# Fitting a nanobody to the helical face of a DUF465 protein

A surface crowded with charged side chains is awkward to bind, because each polar group that a binder covers gives up water and needs a new partner. The DUF465 domain-containing protein from Thermodesulfobacteriota posed this problem, with a largely helical site where arginines, glutamates and a lysine lay among aliphatic residues and a tyrosine.

Target sequence: MEPRDEAIAKILVKESEEFRREMEAHQRYERILEELNRRPHLTPEEEMERKKIQKLKLAGKDRMARMILAYRKAHPEVGS

Starting nanobody: EVQLVESGGGLVQAGGSLRLSCVASGITLSSNLMAWYRQPPGNERDWVATILNKYTQYADSVKGRFTVSRDNAKNTLYLQMNSLEPEDTATYYCWDNVNSIWGQGTLVTVSS

Co-folded model of the target and the binder:
Amino acid sequence: MEPRDEAIAKILVKESEEFRREMEAHQRYERILEELNRRPHLTPEEEMERKKIQKLKLAGKDRMARMILAYRKAHPEVGS
Amino acid sequence: EVQLVESGGGLVQAGGSLRLSCVASGITLSSNLMAWYRQPPGNERDWVATILNKYTQYADSVKGRFTVSRDNAKNTLYLQMNSLEPEDTATYYCWDNVNSIWGQGTLVTVSS
């Protein structure tokens, strides 16, 4: 993440409930994936589940990136 | 139209139990990351519990007292709340991360 986008993310954590909820959801996905990634062997069903959870996590990151972009466009001076 | 509707709130004495329900329409809950949040009077919403498939996670303040579960046949999310404390007084909301939607909330009041 570029320094300007990181600064905007810190602002959104304080000002946007929607952004905070997405960050919290990201942490929940990460906790599940850490548990799955520590297992030495996964069944084919568990591998499919891990891939689906990874996609859900990525979709959440994309939503947060769009919020950062929208904020940057509305506040071009931030991160200077 | 996608909608979440909570129910089951009410007035209960400390030490008591309640079960909250969240019924979904227009979506299937079974594969979504779903969460319960609560908003105490005059405060922001706080995370309570999360469920995704068989995985559940709880805030430290409710661990061991609250249980989140899901009934896929009824497209319903539940929160079983036991050993309630006055600090649990709040409006409880369910949240669907995938669709970015909240229910309207259900008030739980725990009296001493």

Numbering runs sequentially along each chain, without an antibody numbering scheme. All structures were predicted, and each outcome came from comparing computed interfaces rather than from measurement.

In the starting model, the nanobody's CDR2 lay against target Arg28, Tyr29, Ile32, Leu36, Glu49 and Ile53, while CDR1 reached Tyr29 and Lys52. CDR3 met target Arg21, Glu22, Ala25, Tyr29 and Arg63, and the framework added contacts that included salt bridges to Glu17 and Arg20. Each round made one substitution in the parent sequence, meaning the best design up to that point.

## Round 1: Y55H

With Y55H in CDR2, predicted binding was greatly reduced. Binder Tyr55 had rested against target Ile32, Leu36 and Glu49 and hydrogen-bonded to that glutamate. Histidine kept the bond and the aliphatic contacts but lost the packing against Glu49, while binder Arg45 came close to the like-charged target Arg21. The smaller, more polar ring probably covered this patch less well.

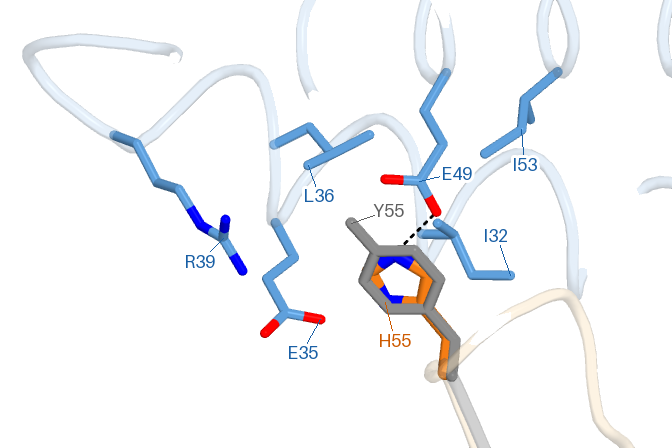
Y55H is shown with the old side chain in gray, the new one in orange and target residues, including Ile32, Leu36 and Glu49, in blue. Dashes in these pictures mark polar contacts in a single prediction; the description keeps to bonds found in a majority of the models.

## Round 2: S31Y

The CDR1 substitution S31Y scored far below the parent sequence. Binder Ser31 had formed a hydrogen bond with target Lys52. The tyrosine variant could not be placed reliably, so poor accommodation of the large ring was only a guess.

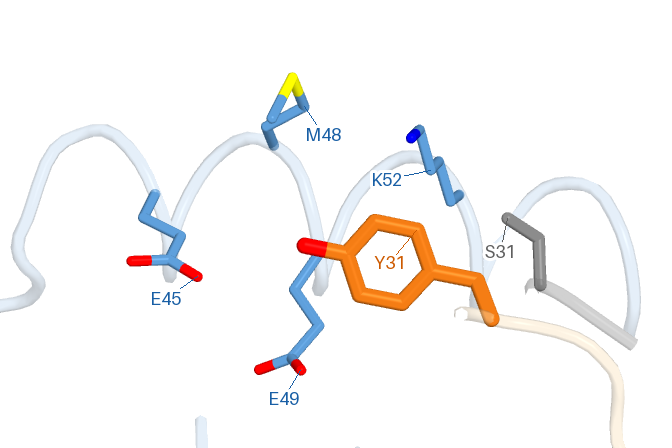
S31Y is shown near target Glu45, Met48, Glu49 and Lys52.

## Round 3: Q57E

Predicted affinity fell with Q57E in CDR2. Binder Gln57 had lain against target Arg28 and hydrogen-bonded to its backbone. Glutamate kept the packing and formed salt bridges with target Arg28 and Arg31, but the backbone bond disappeared, as did the packing of binder Tyr55 against target Glu49. The ion pairs, even with new contacts from binder Leu33 and Thr50, apparently did not repay those losses.

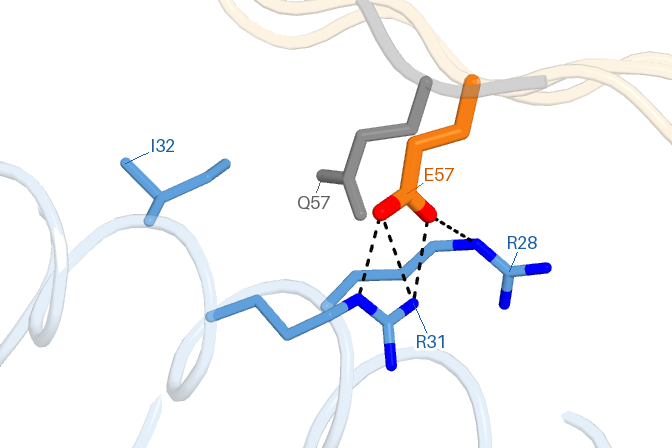
Q57E appears beside target Arg28, Arg31 and Ile32.

## Round 4: N97Y

The modelled interface deteriorated sharply with N97Y in CDR3. Binder Asn97, whose amide can both donate and accept hydrogen bonds, had bonded to target Glu22, Tyr29 and Arg63. Tyrosine exchanged this network for contact with target Ala25, and the salt bridge from binder Arg45 to target Glu17 was among the losses elsewhere. The ring seemed ill suited to so polar a spot.

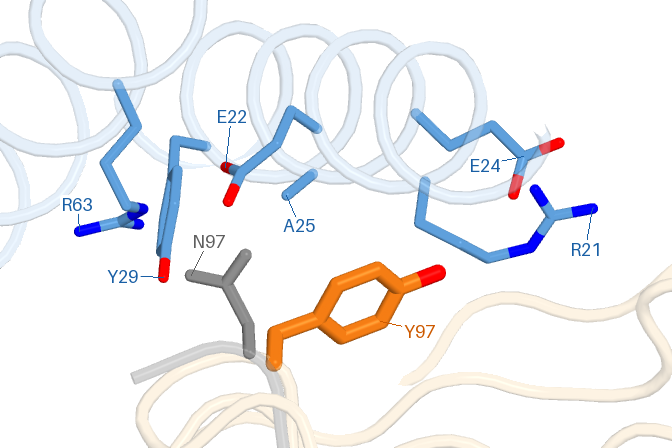
N97Y is drawn with target Glu22, Ala25, Tyr29 and Arg63.

## Round 5: L33I

L33I, in CDR1, brought a steep fall in predicted affinity. Binder Leu33 had leaned on target Tyr29, and the variant yielded no dependable bound structure. Since the two side chains are isomers, the result suggested that shape mattered here beyond hydrophobicity.

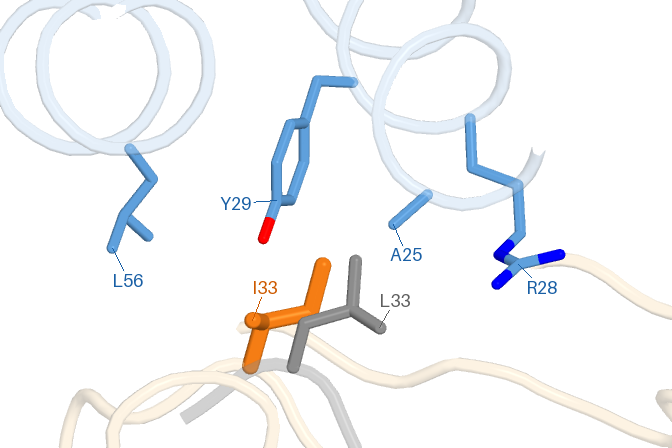
L33I is seen with target Ala25, Arg28, Tyr29 and Leu56.

## Round 6: L52F

Predicted binding was much reduced by L52F in CDR2. Binder Leu52 had nestled among target Tyr29, Ile32 and Ile53. Phenylalanine kept the isoleucines and reached target Lys52 but left Tyr29, and binder Asn97 lost its hydrogen bond to target Arg63. The larger side chain may have shifted the nanobody enough to disturb CDR3.

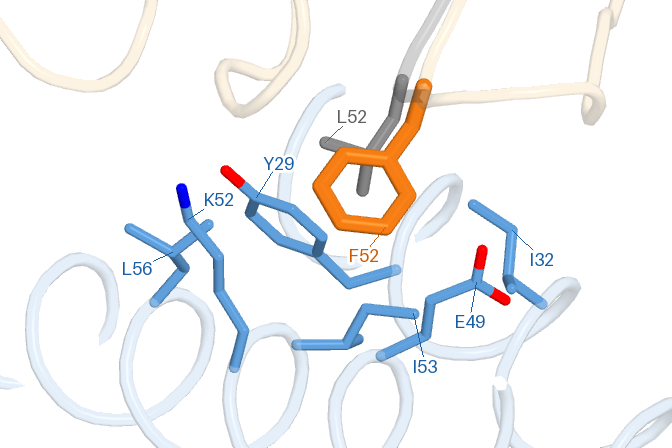
L52F is shown among target Tyr29, Ile32, Lys52 and Ile53.

## Round 7: T50E

The variant carrying T50E in CDR2 scored far below its parent. Binder Thr50 had sat against target Arg28. Glutamate could in principle pair with that arginine, but no trustworthy arrangement emerged, leaving no new contacts to explain the loss.

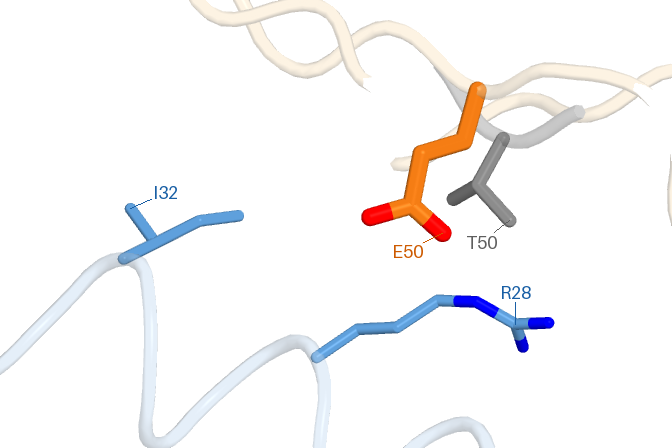
T50E appears next to target Arg28 and Ile32.

## Round 8: N97H

With N97H in CDR3, predicted affinity fell sharply. Histidine preserved the asparagine's hydrogen bonds to target Glu22, Tyr29 and Arg63, stayed against Tyr29 and added contact with Ala25. CDR2 also gained some packing, so the contacts did not account for this result.

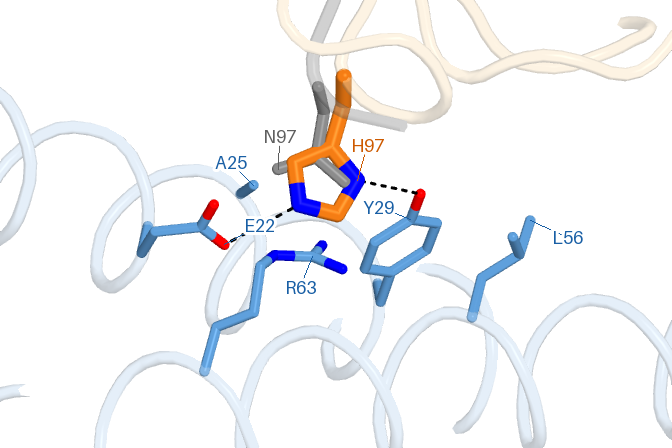
N97H is shown with target Glu22, Ala25, Tyr29 and Arg63.

## Round 9: Y55W

Y55W in CDR2 greatly reduced predicted binding. The variant's placement was too uncertain to show what became of the tyrosine's contacts with target Ile32, Leu36 and Glu49. Indole is bulkier and holds its hydrogen-bond donor elsewhere, and either difference might have spoiled the fit.

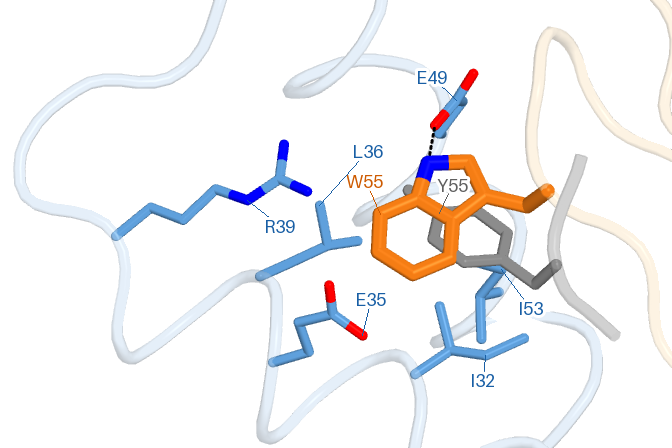
Y55W is drawn near target Ile32, Leu36, Glu49 and Ile53.

## Round 10: Y55V

At the same position, Y55V scored far below the parent sequence. No reliable complex was obtained, but valine has no hydroxyl for target Glu49 and probably lacked the reach to cover Ile32 and Leu36.

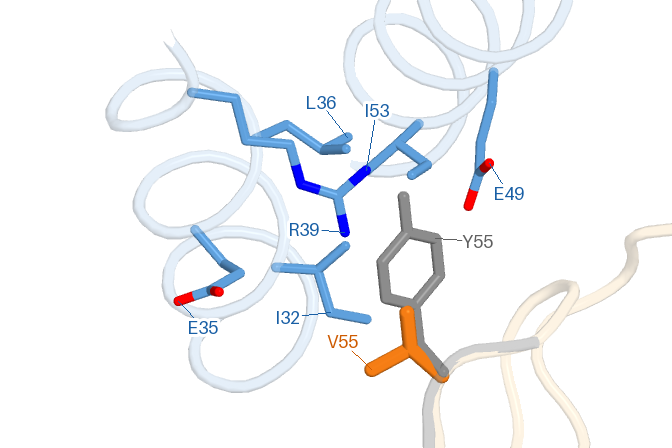
Y55V is seen with target Ile32, Leu36, Glu49 and Ile53.

## Round 11: N97L

The CDR3 substitution N97L made the modelled interface deteriorate severely, and the binding geometry was left unresolved. Leucine is close to asparagine in size, but its side chain could not have supplied the hydrogen bonds to target Glu22, Tyr29 and Arg63.

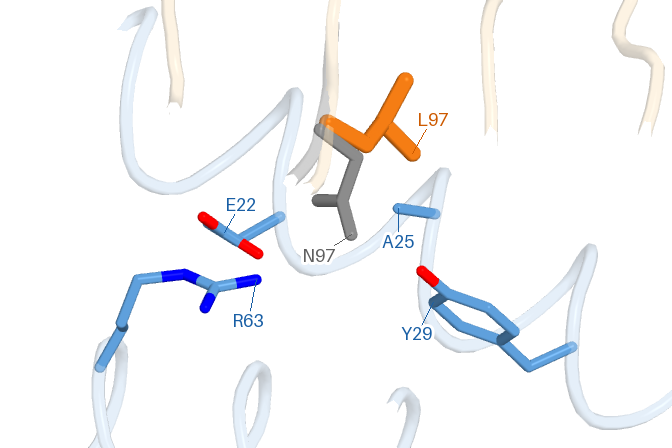
N97L is laid onto the earlier design's pose beside target Glu22, Ala25, Tyr29 and Arg63.

## Round 12: S31E

With S31E in CDR1, predicted binding was improved. The hydrogen bond from binder Ser31 to target Lys52 became a salt bridge. A flexible, negatively charged side chain plausibly suited the lysine better than either serine or tyrosine. This variant became the parent sequence.

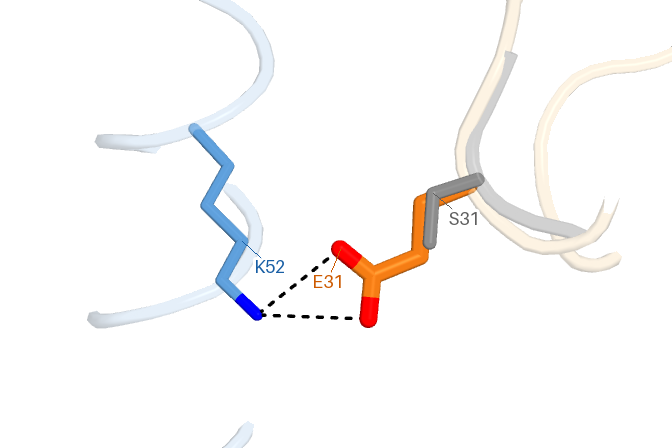
S31E is shown with target Lys52.

## Round 13: N97E

Predicted affinity fell steeply when N97E was added in CDR3. Glutamate retained the asparagine's contacts with target Tyr29 but lost the bonds to Glu22 and Arg63, and placed its charge near Glu22. The salt bridges from binder Glu31 to target Lys52 and from binder Arg45 to target Glu17 also vanished. Repulsion probably contributed, though it could not explain the earlier losses at this position.

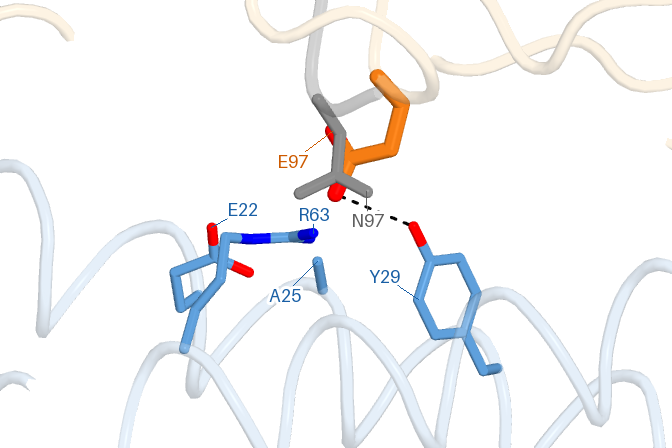
N97E appears among target Glu22, Ala25, Tyr29 and Arg63.

## Round 14: L33S

L33S in CDR1 scored far below the parent sequence. The variant could not be positioned with confidence, but serine was presumably too small and polar to replace leucine against target Tyr29. Together with L33I, this pointed to a need for leucine's particular shape.

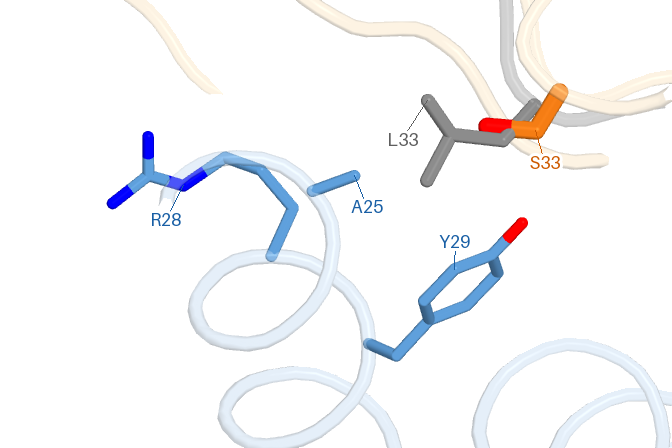
L33S is superimposed on the earlier design's pose near target Ala25, Arg28 and Tyr29.

## Round 15: Q57L

Q57L in CDR2 left predicted binding essentially unchanged. Leucine gave up the hydrogen bond to the backbone of target Arg28, stayed against Arg28 and Arg31, and reached Ile32. Added nonpolar contact may have offset the lost bond in a way that glutamate's charge had not. The parent sequence kept Gln57.

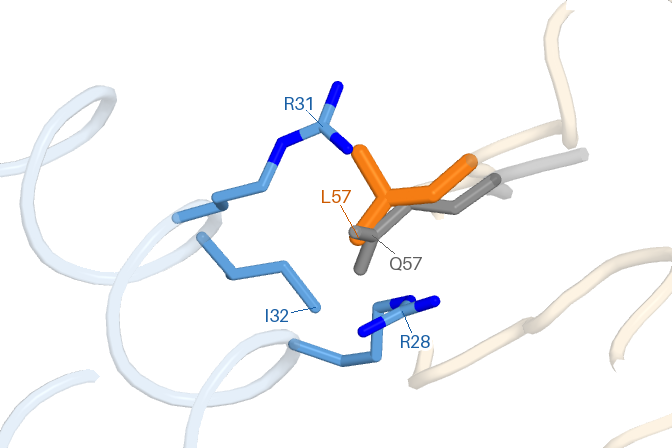
Q57L is drawn beside target Arg28, Arg31 and Ile32.

## Round 16: N53F

The modelled interface improved with N53F in CDR2. Binder Asn53 had hydrogen-bonded to target Glu49, whereas phenylalanine lay across Glu49, Lys52 and Ile53. Binder Glu31 and Leu52 gained packing against target Lys52 and Leu56, respectively, and binder Lys54 formed a salt bridge with target Glu46. The ring probably benefited from the methylene groups of the charged residues, which offer nonpolar surface. The substitution was kept.

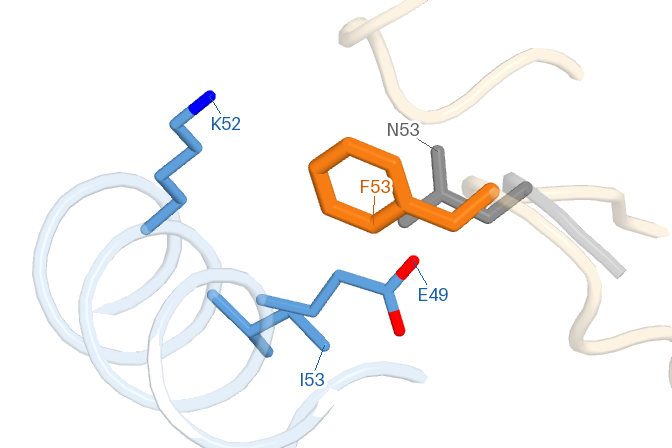
N53F is shown with target Glu49, Lys52 and Ile53.

## The final design: S31E+N53F

The best design was S31E+N53F, which scored far above the starting nanobody and had a confidently predicted interface.

Final sequence: EVQLVESGGGLVQAGGSLRLSCVASGITLSENLMAWYRQPPGNERDWVATILFKYTQYADSVKGRFTVSRDNAKNTLYLQMNSLEPEDTATYYCWDNVNSIWGQGTLVTVSS

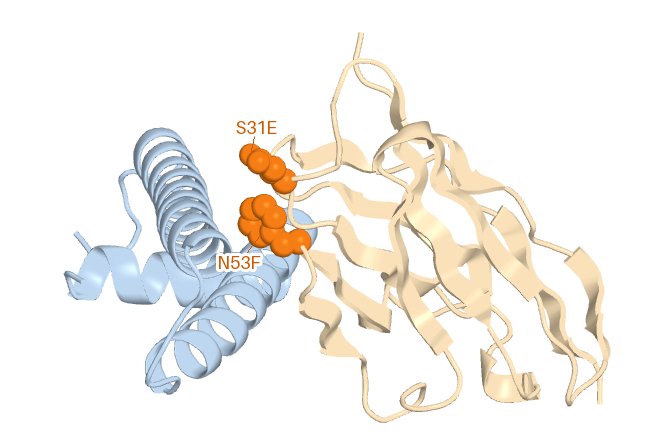
The whole final complex is shown with the target in pale blue, the binder in pale orange and the S31E+N53F side chains as orange spheres.

## What this target wanted from a binder

The predictions favored a closely fitted nonpolar center, with binder Leu33 on target Tyr29, binder Leu52 among Tyr29, Ile32, Ile53 and Leu56, and binder Tyr55 covering Ile32 and Leu36 while bonding to Glu49. In CDR3 they favored the small, neutral amide of Asn97 facing target Glu22, Tyr29 and Arg63. The framework contacts persisted in the final model, but those positions were never varied.

The predicted gains came around target Lys52, from a carboxylate at binder position 31 and an aromatic ring at 53, while position 57 accepted glutamine or leucine. The predictions argued against reshaping binder residues 33, 52, 55 or 97, even conservatively, and against tyrosine at 31. They also disfavored glutamate at 50, 57 and 97, each within reach of a target arginine, so a nearby opposite charge was not by itself a reason to add an acid.